Side-chain choices for a minibinder against an Rrf2 family regulator

The starting design is a 77-residue minibinder with three helices. It lays the first two against a largely helical surface of its target, an Rrf2 family transcriptional regulator from Christensenella. Nothing here is measured: the structures are predicted, and every statement about binding is inferred from them.

Target sequence: MQLTRTTDYAIRIIMYLSKTRRVTSAGEIAGQIGIAKKSLLATANKLRSARLIAGHMGVSGGYSLMRRPEDISLLDIMEVTEGSIKINHCLEHGKINSCFLSEYCPVHEFYCDLQKKLEESFASVTIRQLLDRAAKKPE

Starting design: SGFADQLGRNLAFALKAMLAVVFILKRTGLPSRALERSFEEMIAESVQFLRSNGIDRQARRLQREIRELDAELAAEN

Predicted structure:
């Protein structure tokens, strides 16, 4: 399974910080989203290193969102938590599959098209859109 | 063949990642309909690509693996 608990926790952390809109303690975040504080700190460290959230030191410290919810997509989160979402290694750094030349391989073209759709699908879903769920009343 | 197996594994990676995100959204009560439609389109395109290249065994395996993950994720909710 490619998606980890880290991705799940990252989405929950970012959603919560988007709602509080303030510096929020690690303890409050962990308690509210229902995860162990150790797991919260590990995931938050990845998000902080990637500049999605800011860390604040001290007794009143915690985390705050560094980007607006409309500027954070599921793609942004997944690239931080999963490292690489490239379907094939030849898409990562121009490697040539030993069976095919990347420029002329029909399989490579299909991978590029599929990769584009994958990235577009995740990029099309922003935290703002998820927060606006009230616009969908039935169901 | 090793080529057909690798192609199937790469497609399974992409589709399983998408399905897992869909279930994260569903489990948290967040909207998932647009992502579900994209996922369904990607499955259909992947299966068609495999069958059009004569790789039917891997197309059937891909469909089976996606159904198995869907059932696993549904049971976790």
């Amino acid at each position: 399974m490619q998606l980890t608990r880290t991705t799940d926790y990252a989405i929950r952390i970012i959603m919560y910080l988007s709602k509080t809109r303030r510096v929020t303690s690690a303890g409050e975040i962990a308690g509210q989203i229902g995860i162990a504080k150790k797991s919260l700190l590990a995931t938050a460290n990845k998000l902080r290193s990637a500049r999605l959230i800011a860390g604040h030191m001290g007794v009143s410290g915690g985390y705050s969102l560094m980007r607006r919810p409309e500027d954070i997509s599921l793609l942004d989160i997944m690239e931080v938590t999963e490292g690489s979402i490239k379907i094939n290694h030849c898409l990562e750094h121009g490697k040539i599959n030993s069976c095919f030349l990347s420029e002329y391989c029909p399989v490579h073209e299909f991978y590029c098209d599929l990769q584009k759709k994958l990235e577009e699908s995740f990029a099309s879903v922003t935290i703002r859109q998820l927060l606006d769920r009230a616009a969908k009343k039935p169901e | 063949s090793g080529f057909a197996d690798q192609l199937g594994r790469n497609l399974a990676f992409a589709l399983k990642a998408m399905l897992a995100v869909v279930f994260i959204l569903k489990r948290t009560g967040l909207p998932s309909r647009a992502l579900e439609r994209s996922f369904e389109e990607m499955i259909a395109e992947s299966v068609q690509f495999l069958r059009s290249n004569g790789i039917d065994r891997q197309a059937r395996r891909l469909q089976r693996e996606i159904r198995e993950l869907d059932a696993e994720l549904a049971a976790e909710n």

Binder helix 1 runs from target V107, F110 and Y111, past I85, I87 and F122, to L74 and L130. The loop after it rests on target M15, L130 and R133. Helix 2 returns along target S121, L118, K117 and L114, while helix 3 touches only the target's N-terminus. All mutations are in the binder, and each mutant is compared with the current lead, initially the starting design.

What does L7V, a shorter side chain early in helix 1, do?

Result: Predicted binding is stronger, and L7V is carried forward. Leucine lies against target Y111, whereas valine settles on V107. Binder F3, N10 and E45 gain contacts with target L101, N88 and F110, respectively, so the smaller residue may let this end seat more closely.

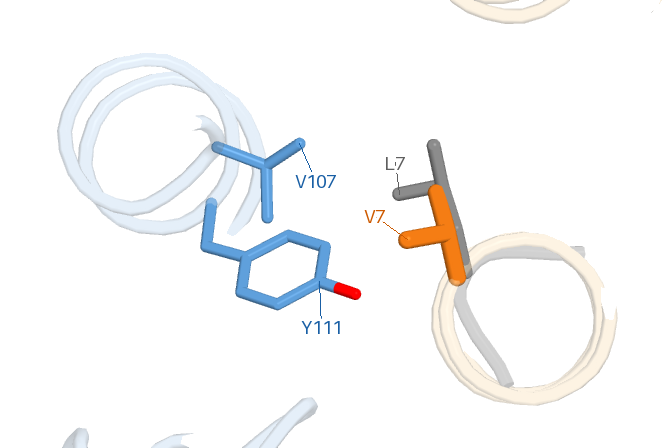
L7V with target V107 and Y111, showing the old side chain in gray, the new one in orange and target residues in blue. Dashes in these pictures mark polar contacts in a single prediction; a bond that most other predictions lack is treated as absent in the text.

What if V7A trims the same position further?

Result: The predicted effect is negative, so valine stays. Alanine gives up the packing on target V107 and only grazes Y111. A single methyl group is probably too small for this hydrophobic patch.

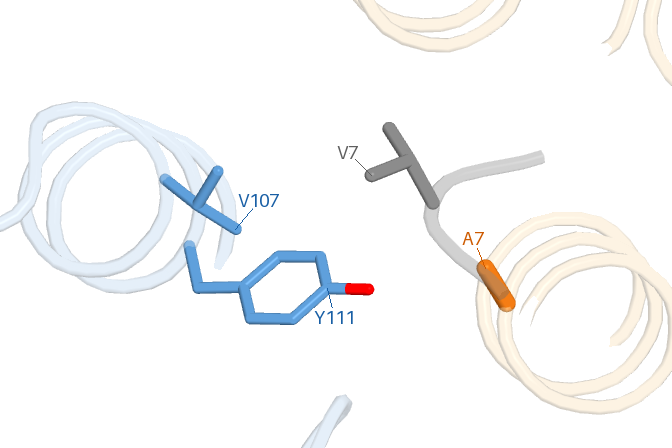
V7A beside target V107 and Y111.

How does A14S, adding a hydroxyl midway along helix 1, fare?

Result: The modelled interface deteriorates. Alanine fits against target I87 and L114, but serine only brushes I85, I87 and L118, and neighbouring binder F13 loses its hold on both isoleucines. These nonpolar surroundings probably offer a hydroxyl little in exchange for the water it sheds.

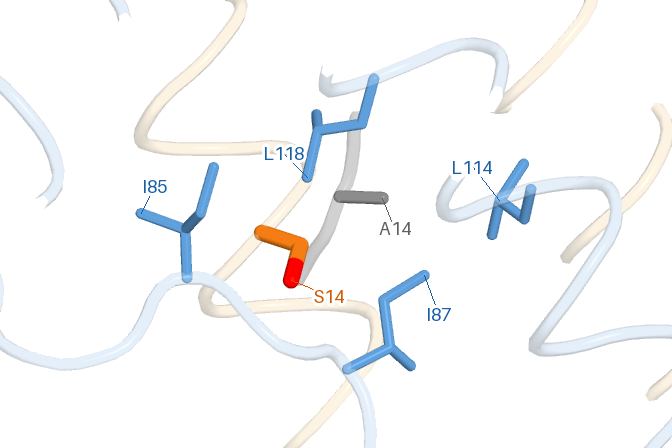
A14S among target I85, I87, L114 and L118.

Does E76L, near the end of helix 3, make a difference?

Result: It is predicted to be neutral and is not kept. Glutamate's hydrogen bond to target Q2 disappears, and leucine finds no lasting partner. That peripheral bond appears to contribute little.

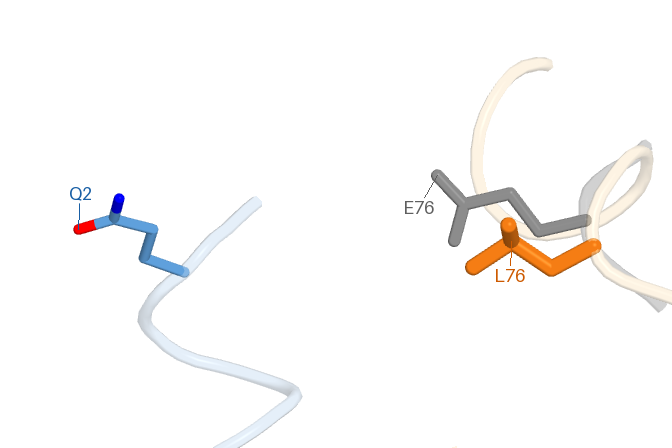
E76L with target Q2.

What comes of I24F, an aromatic ring late in helix 1?

Result: Predicted binding is about the same, and isoleucine stays. The ring keeps target L3 but exchanges T7 and D8 for I11 and L130. Contacts elsewhere are both gained and lost, suggesting an even trade.

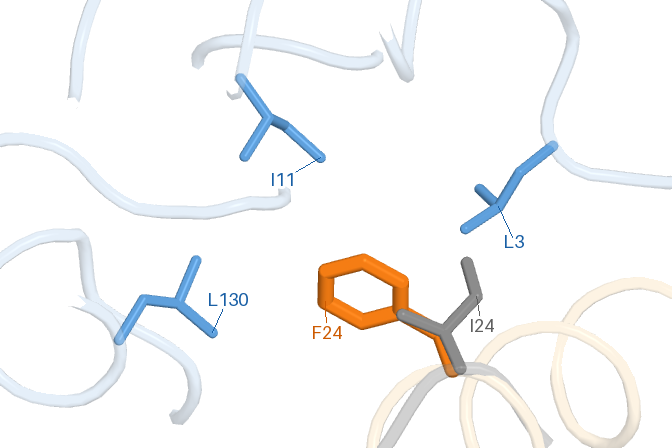
I24F with target L3, I11 and L130, the old binder laid onto the new pose.

How does helix 1 respond to L11M?

Result: The mutant is predicted to bind worse. Methionine meets target F110 and Y111 just as leucine does, but binder N10, F13 and M18 lose contacts with target N88, I87 and S121. Branched leucine may brace the helix better than a flexible chain can.

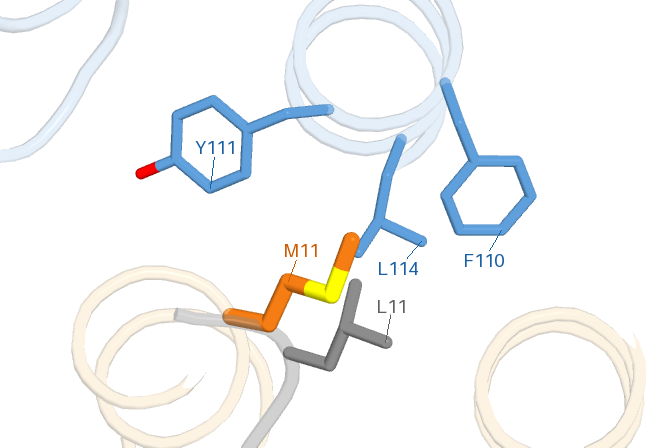
L11M beside target F110, Y111 and L114.

What happens when V21F enlarges a side chain on helix 1?

Result: Predicted binding is weaker. Valine sits on target M78 and F122, while phenylalanine keeps F122, leaves M78 and reaches L74 and V125. Binder M18 and I24 each lose some packing, and binder S38 loses its hydrogen bond to target S121. The rigid ring seems to fit at the expense of nearby contacts.

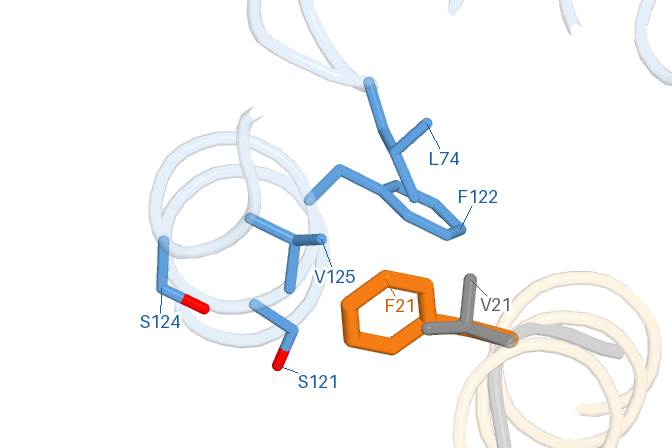
V21F with target L74, F122 and V125, the old binder overlaid on the new pose.

What is the effect of M18A, which removes most of a helix 1 side chain?

Result: The predicted effect is neutral, and the current lead stands. Methionine spans target L118, S121 and F122, while alanine retains only F122. New contacts elsewhere, including a hydrogen bond from the binder's L30 backbone to target R133, may compensate.

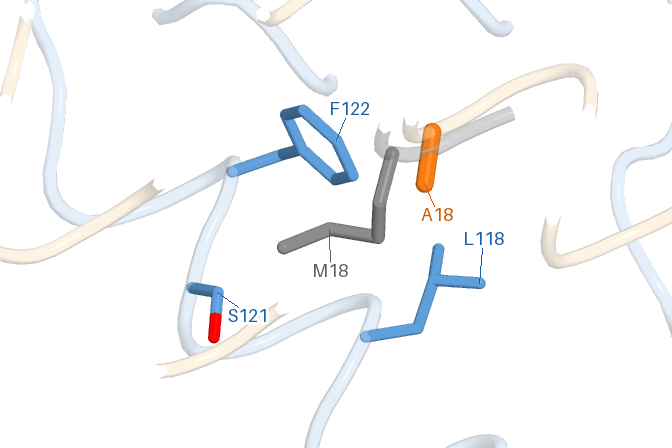
M18A facing target L118, S121 and F122.

How does S46L, a hydrophobic replacement in helix 2, turn out?

Result: It is predicted to be strongly deleterious. Serine sits at the very edge of contact with target F110 and L114, and with leucine the binder can no longer be placed reliably. Lack of room is a plausible cause, but there are no trustworthy new contacts to confirm it.

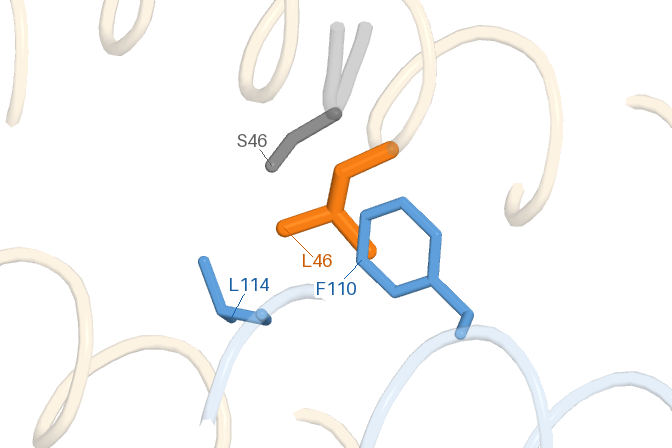
S46L with target F110 and L114.

What does the longer side chain of A20L bring to helix 1?

Result: Predicted binding hardly changes, so alanine stays. Packing moves from target L3 to T4 and T7, while binder F3, V7 and N10 lose contacts farther along the interface. The extra bulk seems to offer no net advantage.

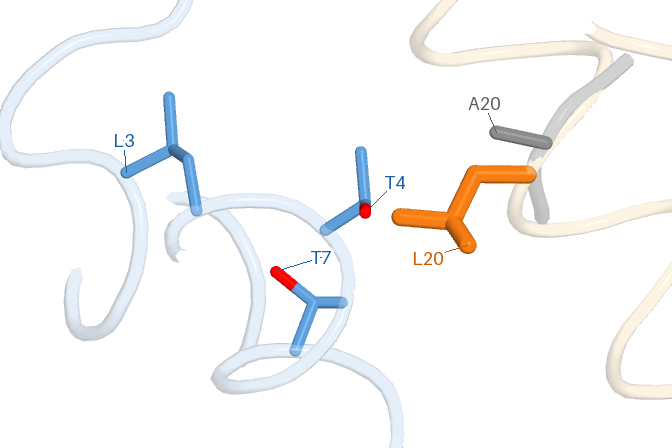
A20L near target L3, T4 and T7.

What follows from M42W in the middle of helix 2?

Result: The modelled interface deteriorates. Tryptophan touches the same target residues as methionine, L114, K117 and L118, but the binder shifts, and its F3, V7 and F13 lose contacts with target L101, V107 and I87. The broad indole may lever helix 1 out of place.

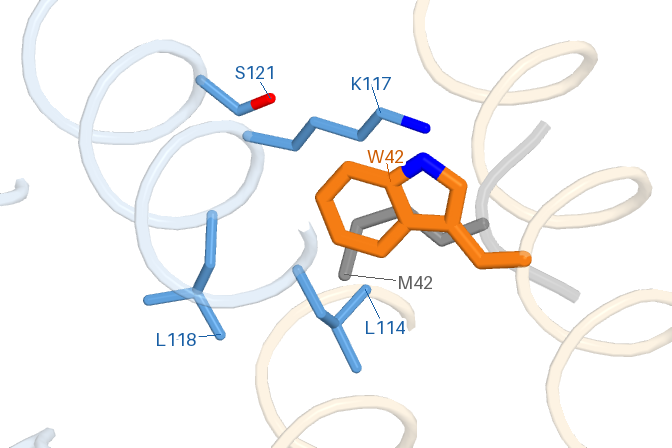
M42W against target L114, K117, L118 and S121.

Does A17F, in the middle of helix 1, change the picture?

Result: The mutant is predicted to bind about equally well and is set aside. Alanine scarcely reaches target F122, whereas phenylalanine contacts M78, E82, I85 and F122. Binder N10 and F13 lose packing on the target loop from I85 to N88, which may cancel the gain.

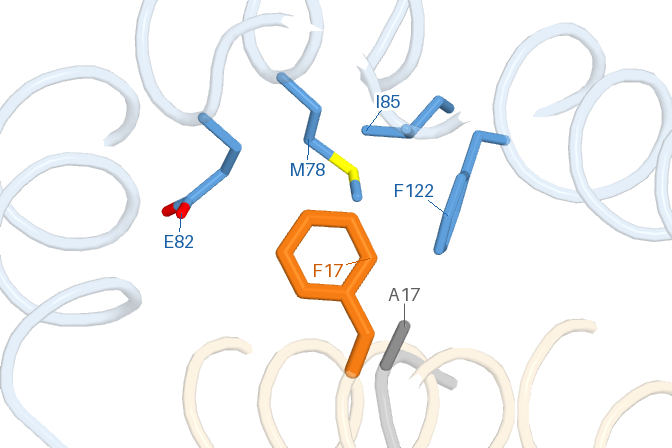
A17F among target M78, E82, I85 and F122.

What about F49Y, which adds a hydroxyl to a ring in helix 2?

Result: The predicted effect is positive, and the current lead becomes L7V+F49Y. Tyrosine preserves the aromatic packing on target V107 and F110. No new hydrogen bond appears, and binder E45 loses contact with F110, so the contacts do not explain the gain.

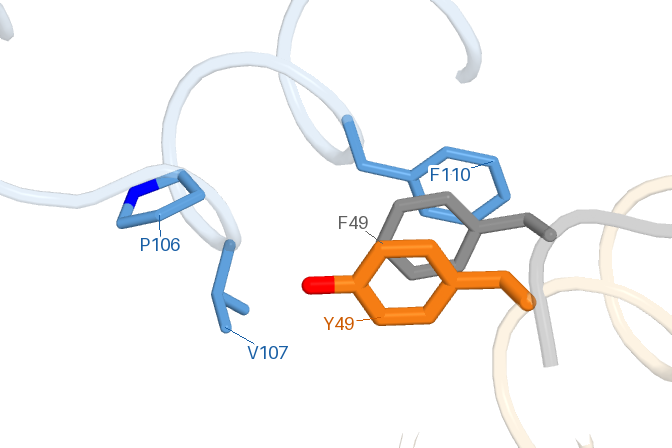
F49Y beside target P106, V107 and F110.

How does L25M, toward the end of helix 1, perform?

Result: Predicted binding is far weaker. Leucine rests on target L130, while the methionine mutant has no dependable binding arrangement. As both residues are hydrophobic and similar in size, leucine's branched shape may be what matters.

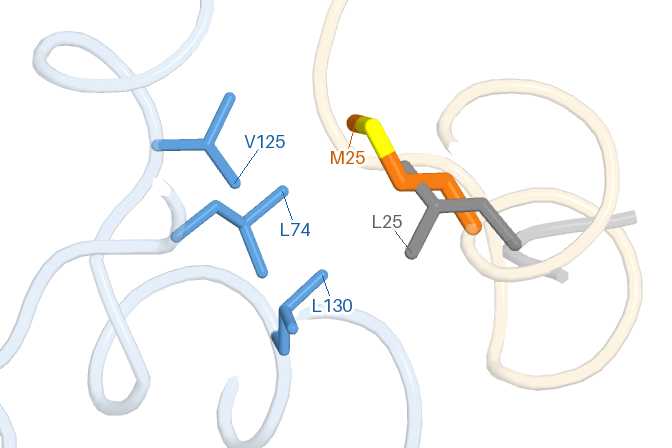
L25M with target L74, V125 and L130.

What does V7L do now that the binder carries Y49?

Result: It is predicted to be deleterious, and valine is retained. In the current lead, valine only skims target V107 and Y111. Leucine presses on Y111, while binder L11 loses that partner and binder M18 loses target F122. Together with V7A, this suggests that an intermediate size suits the position.

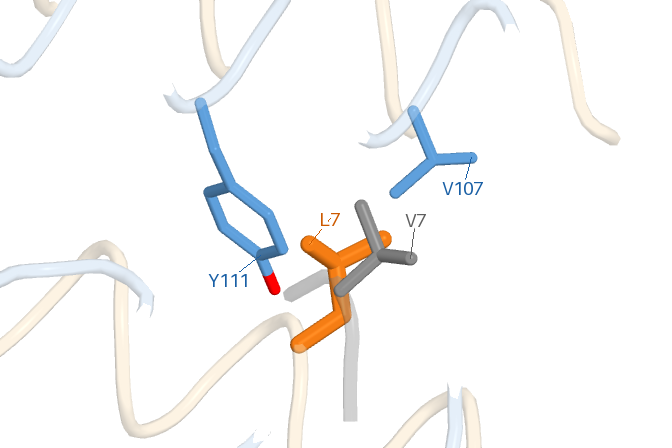
V7L beside target V107 and Y111.

What happens with A20T+P31G, changing helix 1 and the following loop together?

Result: The pair is predicted to bind worse, and neither mutation is kept. Threonine contacts target T4, as alanine does in the current lead. Glycine loses proline's backbone hydrogen bond to target R133, and binder L35 and S38 lose their links to target V125 and S121. A more flexible loop could be responsible, but the two effects cannot be separated.

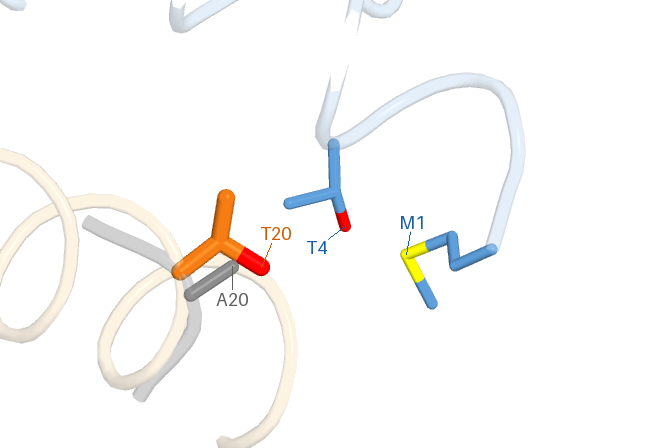
A20T with target M1 and T4.

What does T28I do at the tip of helix 1?

Result: The modelled interface improves, making L7V+T28I+F49Y the current lead. Threonine has no consistent partner, whereas isoleucine lies against target R12, probably using the nonpolar stretch of the arginine side chain. Binder R27 also forms a salt bridge with target D8.

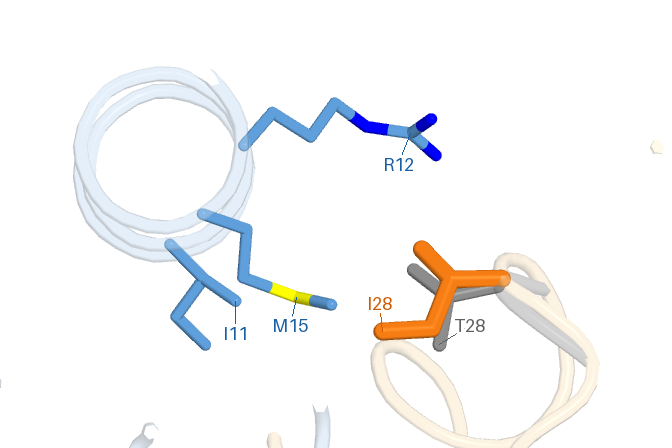
T28I near target I11, R12 and M15.

How do the adjacent helix 1 mutations A20T+V21M fare?

Result: Together they are predicted to be beneficial, and both are kept. Position 20 moves from target T4 to L3, where threonine packs and hydrogen-bonds to the backbone. Methionine keeps valine's contacts with target M78 and F122 and adds L3, I11 and L74. Binder F13 also gains a backbone hydrogen bond with target M1. A flexible chain may fill this pocket in a way phenylalanine cannot, although neither mutation can be credited alone.

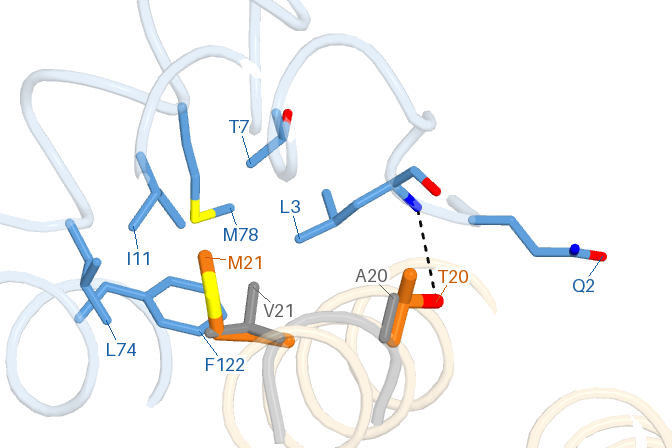
A20T+V21M with target L3, I11, L74, M78 and F122.

The best design of the series is L7V+A20T+V21M+T28I+F49Y. It is predicted to bind far better than the starting design, and its interface is modelled with confidence.

Final design: SGFADQVGRNLAFALKAMLTMVFILKRIGLPSRALERSFEEMIAESVQYLRSNGIDRQARRLQREIRELDAELAAEN

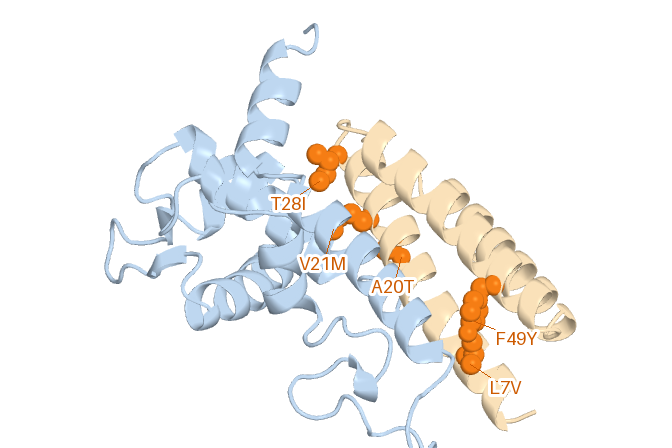
The whole final complex, with the target in pale blue, the binder in pale orange and side chains that differ from the start as orange spheres.

Against this target, the predictions favor a long hydrophobic face with carefully sized side chains. Around target V107, F110 and Y111, they prefer valine at binder position 7, leucine at 11 and tyrosine at 49. Near target L114, they favor small residues at 14 and 46, with alanine over serine at 14, and methionine over tryptophan at 42. Farther along, binder T20 and M21 are favored as a pair, engaging target L3 and the pocket lined by L74, M78 and F122. Binder L25 covers target L74 and L130, and binder I28 extends the packing to target I11 and R12.

Polar contacts border this face in the final model. Binder N10 hydrogen-bonds to target N88 and Y111, binder S38 to target S121, and the binder's loop backbone to target R133. Salt bridges join binder R27 to target D8, and binder E41 and E45 to target K117.

The predictions argue most strongly against S46L and L25M. They also disfavor large rings at binder positions 21 and 42, leucine or alanine at 7, methionine at 11, and the pair A20T+P31G. Added bulk at 17, 20 or 24 brings no predicted gain by itself, so a new contact is best judged alongside what it displaces.